# Refining a minibinder against a bacterial SCP2 domain-containing protein

Our target is a bacterial SCP2 domain-containing protein: MVKRTIHGGPPAAHAIEHLADTVHADPALLHRGRFVDLEWLWEIGETPYHVRIQNGFIAELVRGPVLMRSWVFAIRGPVESWERFWAPVPKPGWHDLFAMTRTGRATVEGELQPLMANLRYFKDVLAAPRAMEDH

Our starting design is a 94-residue minibinder: MRRRRRRVRRERRRVLVRLSRFARRLFGDPSEASRFLKLIRAILEAFDPDMDPEYKQELYLSFIHILRVFFPGYPEEDDEETRDLIEAVRRFFQ

A model of the two together, with the target as the first chain:
């Protein structure tokens, strides 16, 4: 059984383990991402995760580092940032990716054009762990 | 097609210059202005006049989202210059 952390969100390992199932259970989210076909990097603390999207589905999720594996853009932040972001009702400043980037609690880098063109899709993918139930 | 793309590049530069001036006026901290402009540049650079109209609308909404994050007084505390600039951005994505 996995409990929410003291910051309100699930532990990062649990969030990543259940990410694809959570995203795939949301038809509206899959529809919003139907034209997304790329690989991006989600670095949570010191652990990079390669997330490959095909037509909005998470086709592959690989715990890195993996040498010579390309990604289009990366979203990075300490474990605490994500645990706060994943609270069921996050506090202001922790509730939105760009609120976090404004204050240095997360960063975005790389080719950001596909992220910004599909922003609602990626914001919902990032927030998917908010819906994960405790056991 | 090539003429349209040259016009888009020119308009993007012009809009970005205006947004850079706005950011320097709005944010006293140069590093905050830089973070704002990094995101705004990505939104403007994602625009392609031939892209799906849904994506054009998403880009405008992404711009408004970033604006609200960085400028918490918007729209209640905006002024005519700010409204004119936002309208210019809206037109760019059409």
């Amino acid at each position: 059984m996995v409990k929410r952390t003291i910051h309100g969100g699930p532990p990062a390992a649990h969030a990543i383990e259940h990410l694809a199932d959570t995203v795939h259970a949301d038809p509206a989210l899959l529809h919003r991402g139907r034209f997304v076909d790329l690989e991006w990097l989600w670095e949570i603390g010191e652990t990079p995760y390669h997330v490959r999207i095909q037509n909005g589905f998470i086709a592959e999720l690989v715990r890195g580092p993996v040498l010579m594996r390309s990604w289009v853009f990366a979203i990075r932040g300490p474990v605490e940032s994500w645990e706060r972001f994943w609270a069921p009702v996050p506090k202001p400043g922790w509730h939105d990716l760009f609120a976090m980037t404004r204050t240095g609690r997360a960063t975005v880098e790389g080719e950001l054009q596909p992220l910004m063109a599909n922003l609602r899709y990626f914001k919902d993918v990032l927030a998917a762990p908010r819906a994960m139930e405790d056991h | 097609m090539r003429r349209r793309r040259r016009r888009v590049r020119r308009e993007r530069r012009r809009v970005l210059v205006r947004l850079s001036r706005f950011a320097r006026r709005l944010f006293g901290d140069p590093s905050e202005a830089s973070r704002f402009l990094k995101l705004i540049r990505a939104i403007l650079e994602a625009f392609d006049p031939d892209m799906d109209p849904e994506y054009k609308q998403e880009l405008y909404l992404s711009f408004i989202h970033i604006l609200r994050v960085f400028f918490p007084g918007y729209p209640e505390e905006d002024d005519e210059e700010t409204r004119d600039l936002i309208e210019a951005v809206r037109r760019f994505f059409q």

The site is mostly helical. The target's Phe98, Ala99, Leu112, Met116, Ala117 and Leu119 offer a hydrophobic surface, accompanied by charged Arg34, Asp96, Arg102, Arg120 and Lys123. The binder meets it with helices 2 and 3.

Every structure and every effect on binding here is a computed prediction, not a measurement. Each trial changes binder residues in the best design so far, which we call the incumbent.

## The hydrophobic surface and its borders

Trial 1 pairs Ala42→Ile in helix 2 with Glu58→Thr in helix 3. The alanine rests against target Leu112, and the glutamate forms a salt bridge with target Arg120. When it comes to this pair, predicted binding gets far worse. No reliable pose emerges, but the larger isoleucine may crowd a close fit.

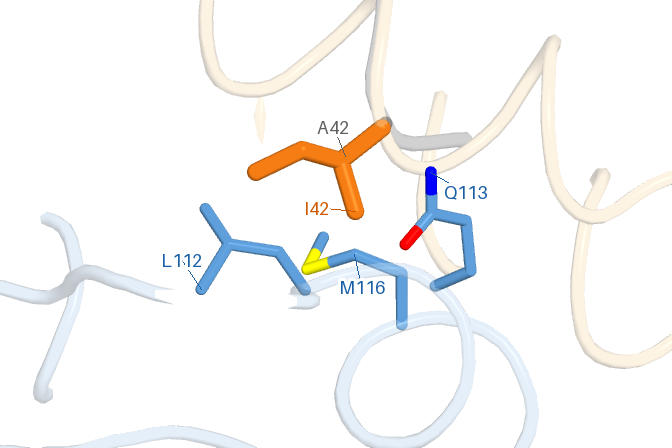
Ala42→Ile overlaid on the earlier pose, with the old side chain gray, the new one orange, and target Leu112, Gln113 and Met116 blue. Only one of the repeated predictions is pictured each time, with dashes for its possible hydrogen bonds; only those that persist from model to model count as bonds in the text.

Trial 2 shortens two side chains: Glu58→Asp, facing target Arg120, and Ile66→Val, against target Phe98 and Met116. These changes may leave the binder about as potent as the incumbent, by prediction, and are not kept. The aspartate only grazes Arg120, while the valine retains Phe98, which may be enough.

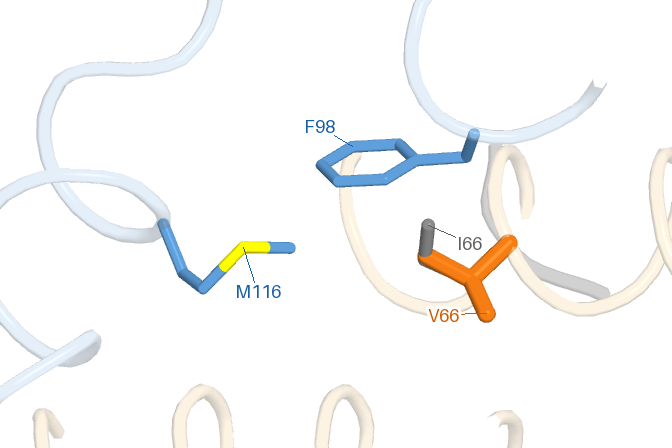
Ile66→Val beside target Phe98 and Met116.

Trial 3 combines Ile66→Ala, at that same hydrophobic contact, with Phe70→Tyr, where helix 3 lies against target Arg102. Our screen predicts essentially unchanged binding, so the incumbent stays. The alanine still touches target Phe98, and the tyrosine hydrogen-bonds to target Thr101 and Arg102, perhaps offsetting the lost bulk.

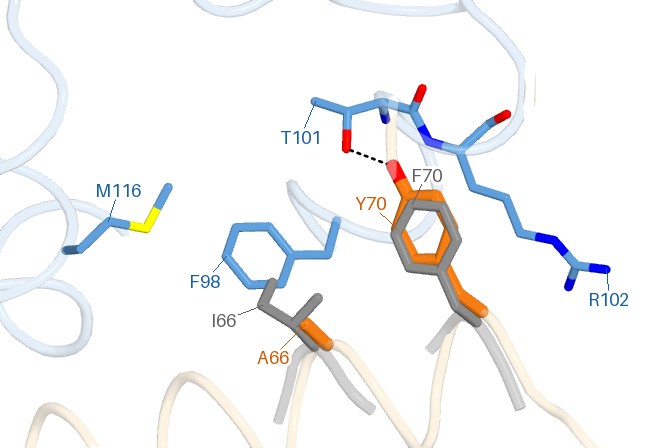
Phe70→Tyr and Ile66→Ala with target Phe98, Thr101, Arg102 and Met116.

Trial 4 makes Leu39→Thr in helix 2 and Val69→Gln in helix 3. Both old residues touch target Phe98, and the valine also meets target Ala99. The pair is expected to leave the binder holding far less tightly. The pose is uncertain, but burying polar groups against these nonpolar partners is probably costly.

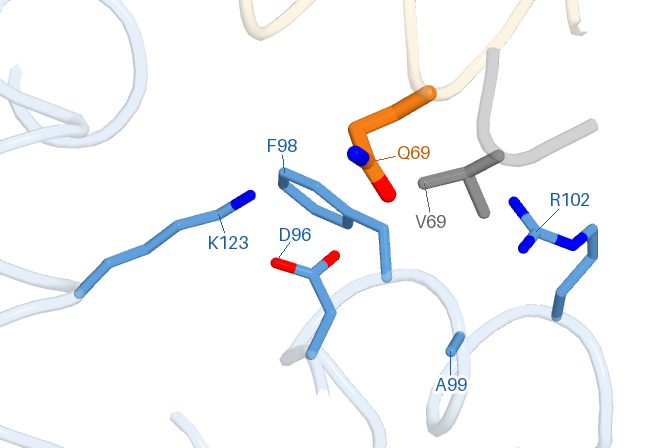
Val69→Gln near target Asp96, Phe98, Ala99 and Arg102.

Trial 5 evaluates Glu45→Leu, at a hydrogen bond to target Gln113, and Ile66→Asp, against target Phe98 and Met116. The result is modelled as a far looser binder, with no dependable placement. Burying the aspartate's charge is a plausible cause, though losing the glutamate could contribute.

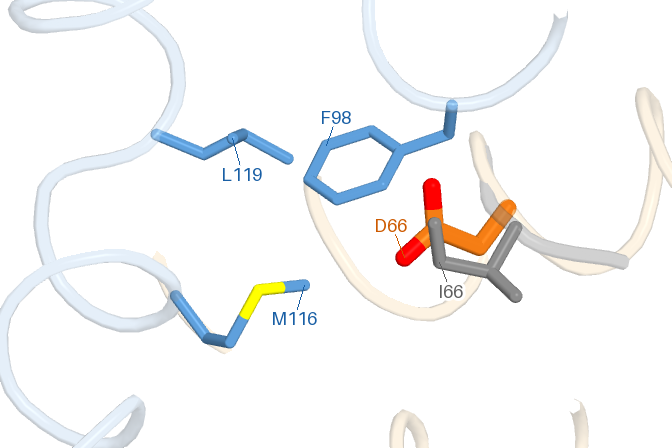
Ile66→Asp overlaid on the earlier pose, with target Phe98, Met116 and Leu119.

## Around the target's Phe35 loop and Met116 helix

Trial 6 brings Tyr55→Ser and Ser62→Leu, both in helix 3. The tyrosine leans on target Phe35, and the original serine hydrogen-bonds to the backbone of target Met116. Here, predicted binding gets worse. The leucine reaches target Phe98, Met116 and Leu119, but position 55 loses steady contact and polar links to target Arg34 and Lys123 disappear. The added packing apparently cannot cover those losses.

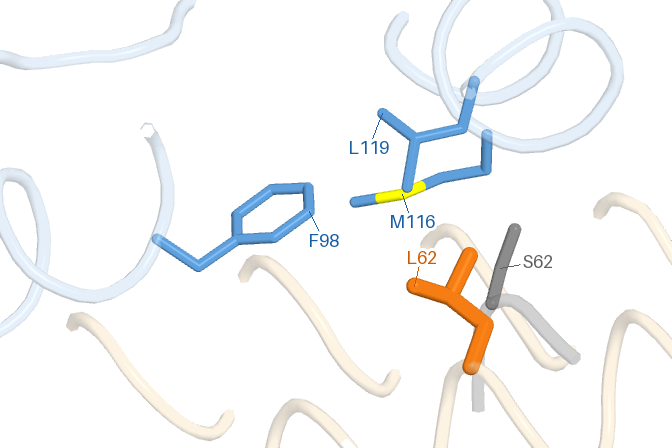
Ser62→Leu among target Phe98, Met116 and Leu119.

Trial 7 tries Ala42→Val, against target Leu112, with Tyr55→Leu, against target Phe35. The prediction is that these render the binder much less potent. No pose is trustworthy, but a branched side chain may again be too bulky at position 42.

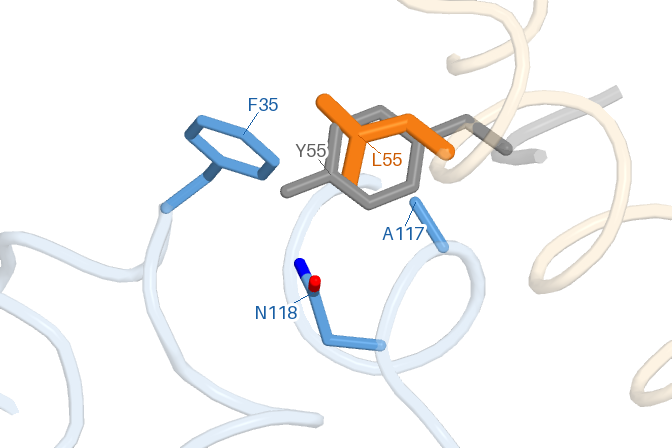
Tyr55→Leu overlaid on the earlier pose, with target Phe35, Ala117 and Asn118.

Trial 8 introduces Ala46→Tyr, where helix 2 touches target Gln113, and Glu58→Trp, at the bridge to target Arg120. Our screen predicts greatly weakened binding and cannot settle on a pose. The rings may not fit, and tryptophan cannot replace the negative charge.

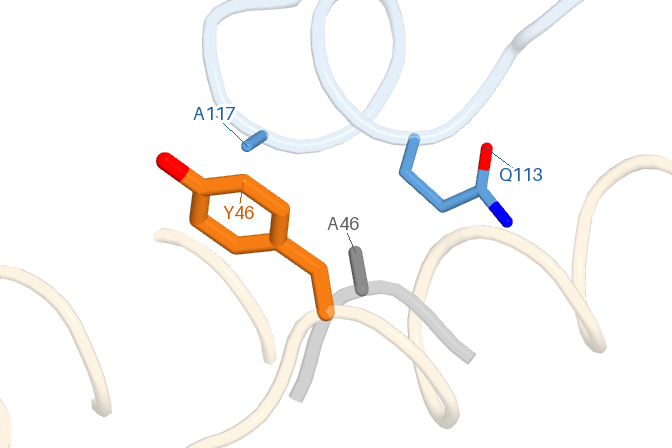
Ala46→Tyr beside target Gln113 and Ala117.

Trial 9 takes Leu59→Ile, against target Ala117, and Ser62→Tyr, at the backbone of target Met116. These probably leave a much looser grip, according to the prediction. We have no reliable contacts to read, but the large tyrosine could push the helices apart.

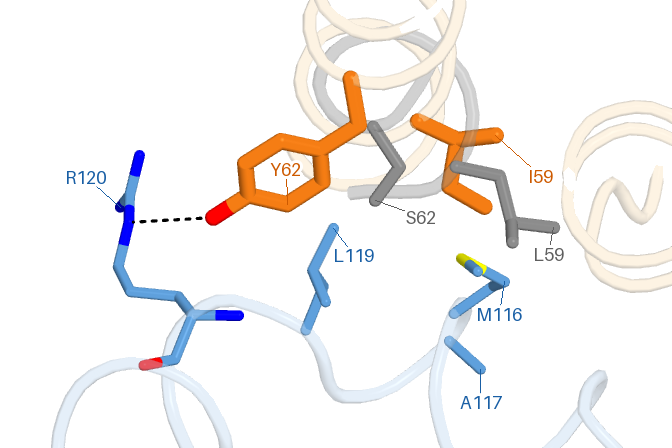
Ser62→Tyr and Leu59→Ile with target Met116, Ala117, Leu119 and Arg120.

Trial 10 evaluates Glu58→Gln and Leu59→Phe, whose old partners are target Arg120 and Ala117, respectively. The computed result is a far weaker binder, without a clear pose. Removing a charge while adding bulk next door may explain it.

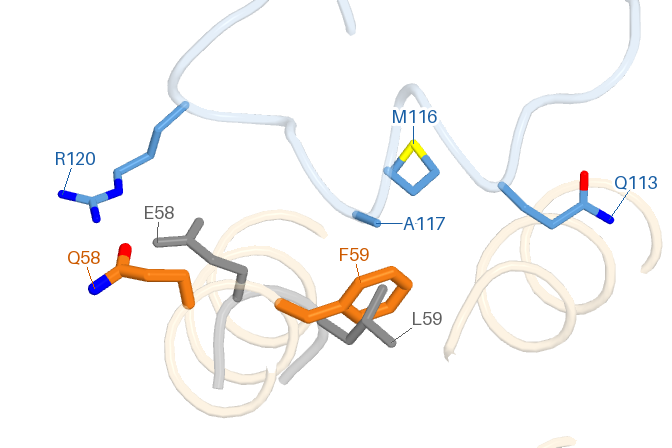
Glu58→Gln and Leu59→Phe overlaid on the earlier pose, near target Ala117 and Arg120.

## Around the target's Asp96 and Arg102

Trial 11 combines Tyr55→Arg, against target Phe35, with Val69→Ile, against target Phe98 and Ala99. With this pair, predicted binding gets better, and both changes enter the new incumbent. The isoleucine keeps the valine's contacts and adds target Asp96, whereas the arginine merely brushes target Ala117 and Asn118. Fuller packing at 69 could explain the gain, but neither change is tested alone.

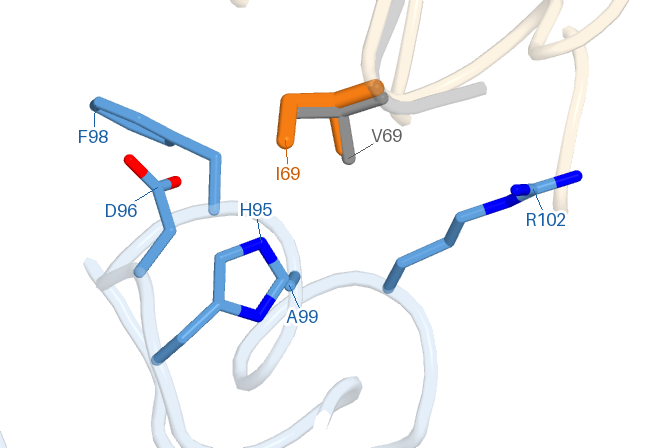
Val69→Ile with target His95, Asp96, Phe98, Ala99 and Arg102.

Trial 12 makes Ile69→Val, against target Asp96, Phe98 and Ala99, and Phe70→Asp, against target Arg102. These may give about equal potency, as modelled, so the incumbent stands. Of those three partners the valine keeps only Asp96, but the new aspartate forms a salt bridge with Arg102, possibly compensating.

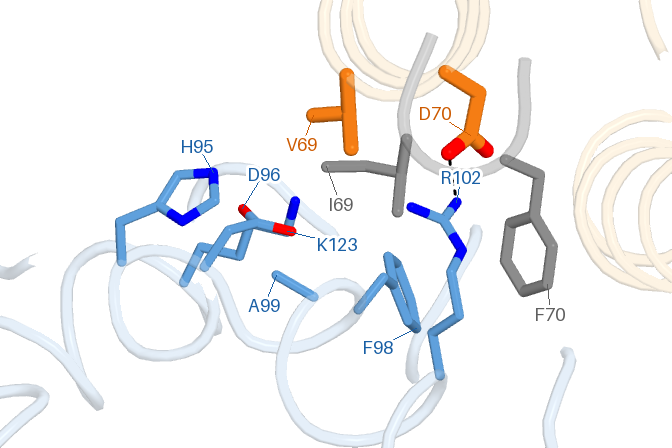
Ile69→Val and Phe70→Asp near target Asp96, Phe98, Ala99 and Arg102.

Trial 13 pairs Arg35→Glu in helix 2 with Phe70→Ile. The arginine lightly touches target Thr101 and Arg102, and the phenylalanine rests on Arg102. Our screen predicts much weaker binding. No convincing pose remains to explain why, though isoleucine may fit Arg102 less well than a flat ring does.

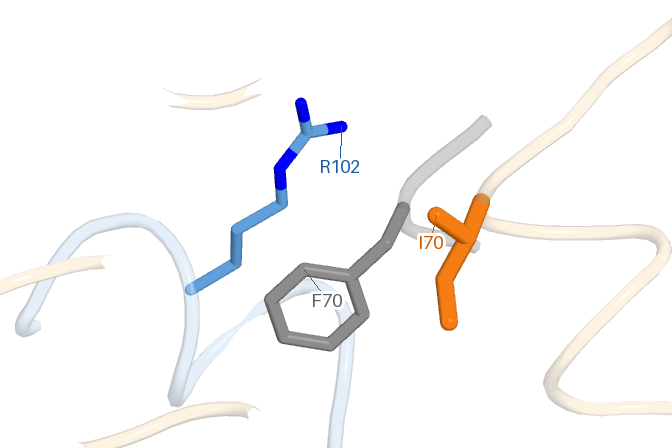
Phe70→Ile overlaid on the earlier pose, beside target Arg102.

Trial 14 tries Glu45→Arg, against target Gln113, and Phe70→Leu, against target Arg102. The binder is expected to hold less tightly. The new arginine scarcely reaches Gln113. The leucine still meets Arg102, but its backbone no longer hydrogen-bonds there. Either change could be responsible.

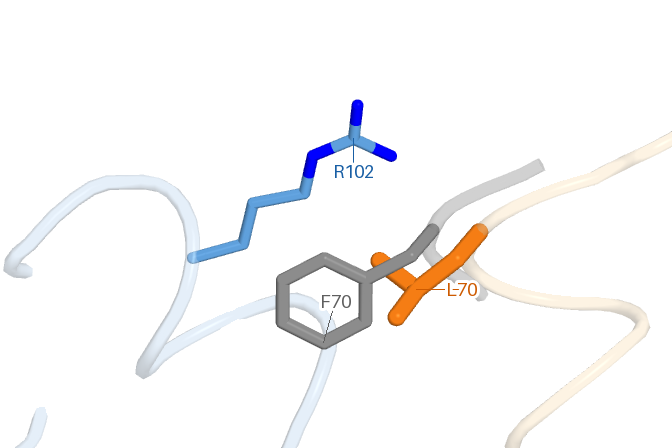
Phe70→Leu beside target Arg102.

Trial 15 evaluates Glu58→Asp and His65→Asn in helix 3. In this incumbent the glutamate only skims target Arg120, while the histidine hydrogen-bonds to target Asp96 and Lys123. The result is a looser predicted binder. The asparagine keeps only Lys123 and position 58 has no steady partner, suggesting that the shorter side chains lack reach.

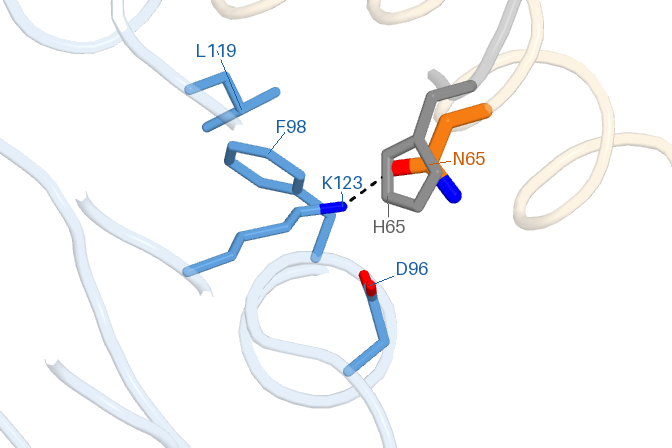
His65→Asn with target Asp96, Phe98, Leu119 and Lys123.

Trial 16 makes Glu32→Ser, at helix 2's salt bridge to target Arg102, and His65→Phe, facing target Asp96 and Lys123. This time, computed binding gets far worse. The pose is unresolved, but neither replacement can reproduce its predecessor's polar interactions, which is a likely reason.

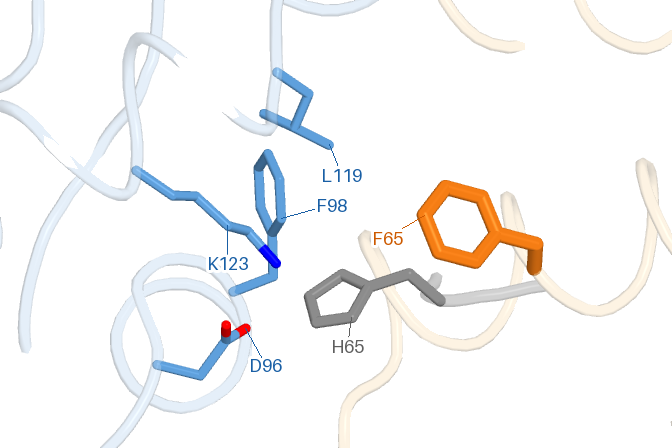
His65→Phe with target Asp96, Phe98, Leu119 and Lys123.

## The binder's helix 2 and its neighbours

Trial 17 pairs Arg21→Lys, in helix 1 and without steady target contact, with Arg35→Phe, at the fringe of target Thr101 and Arg102. These are predicted to render the binder more potent, and both are carried forward. The new ring settles against target Phe98, while binder Asp52 and Glu54 gain links to target Arg34 and His31, respectively. Wider hydrophobic coverage plausibly helps, although the two changes are not separated.

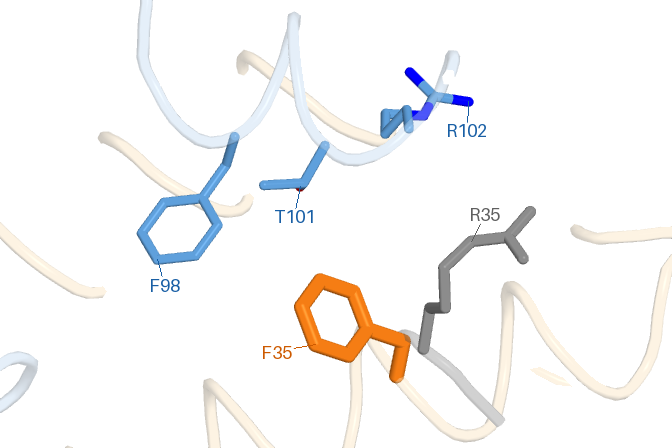
Arg35→Phe with target Phe98, Thr101 and Arg102.

Trial 18 combines Gly28→Pro, a loop position with no stable target partner, and Ile43→Thr, against target Met116. Our screen predicts little difference in binding, and neither is kept. The threonine hardly touches Met116, but new contacts elsewhere, including binder His65 with target Lys123, may compensate.

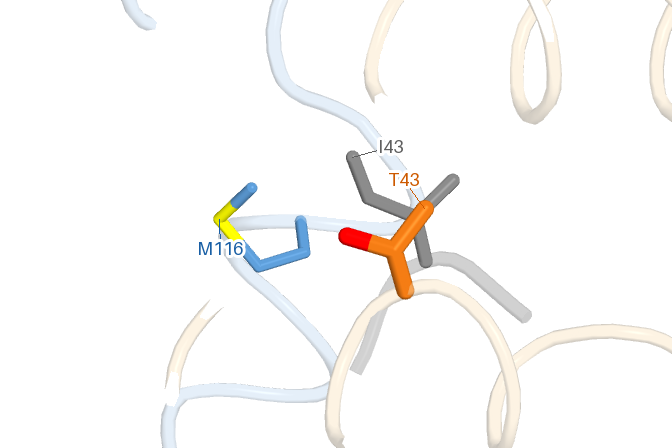
Ile43→Thr beside target Met116.

Trial 19 evaluates Lys38→Arg, against target Leu112, and Glu58→Asp, where the glutamate now touches target Arg32 and bridges to target Arg120. The result is modelled as about as tight as the incumbent, which stays. Both the Leu112 contact and the bridge survive, probably because the chemistry changes so little.

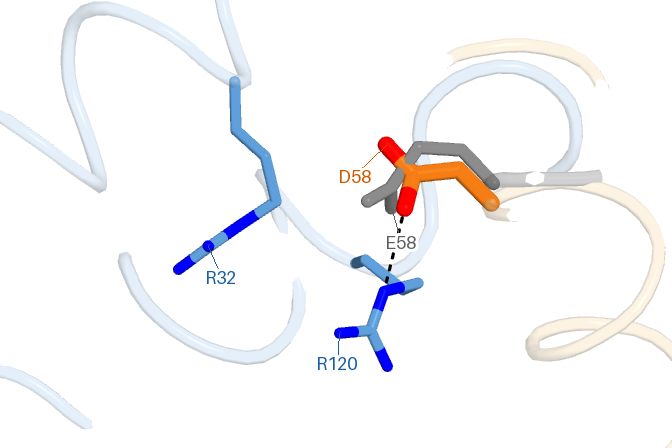
Glu58→Asp with target Arg32 and Arg120.

## The whole interface

The best design comes from trial 17 and carries Arg21→Lys, Arg35→Phe, Tyr55→Arg and Val69→Ile. Its interface is confidently modelled, and it is predicted to bind better than the start.

Its sequence is: MRRRRRRVRRERRRVLVRLSKFARRLFGDPSEASFFLKLIRAILEAFDPDMDPERKQELYLSFIHILRIFFPGYPEEDDEETRDLIEAVRRFFQ

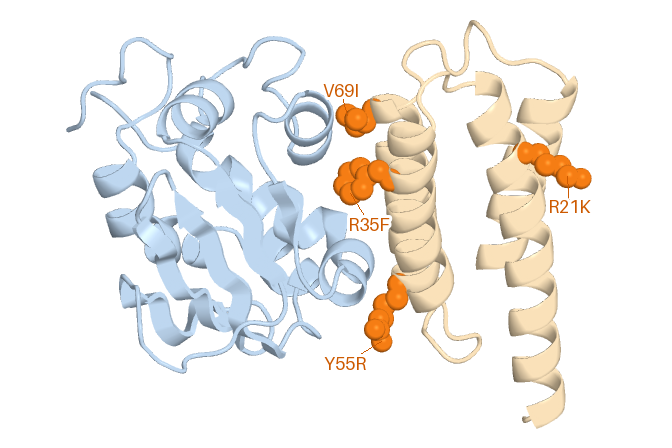
The final complex, with the target pale blue, the binder pale orange, and side chains that differ from the start as orange spheres.

So what does this target want? Because the changes come in pairs, lessons about single positions remain inferences. The predictions favor hydrophobic side chains at binder positions 35, 39, 66 and 69 around target Phe98, with phenylalanine at 35 and isoleucine at 69 in the best design. Binder Ile43 adds packing on target Met116, though threonine is tolerated there, and position 66 can shrink while staying nonpolar.

Around that core, they favor histidine at binder 65 facing target Asp96, an acid at 58 facing target Arg120, and an aromatic ring or aspartate at 70 facing target Arg102. Binder Glu32 also pairs with Arg102, and binder Asp52 and Glu54 pair with target Arg34.

Finally, the predictions favor keeping binder positions 42, 46 and 62 small, and avoiding polar replacements at 39, 66 and 69, where the binder covers the target's hydrophobic surface.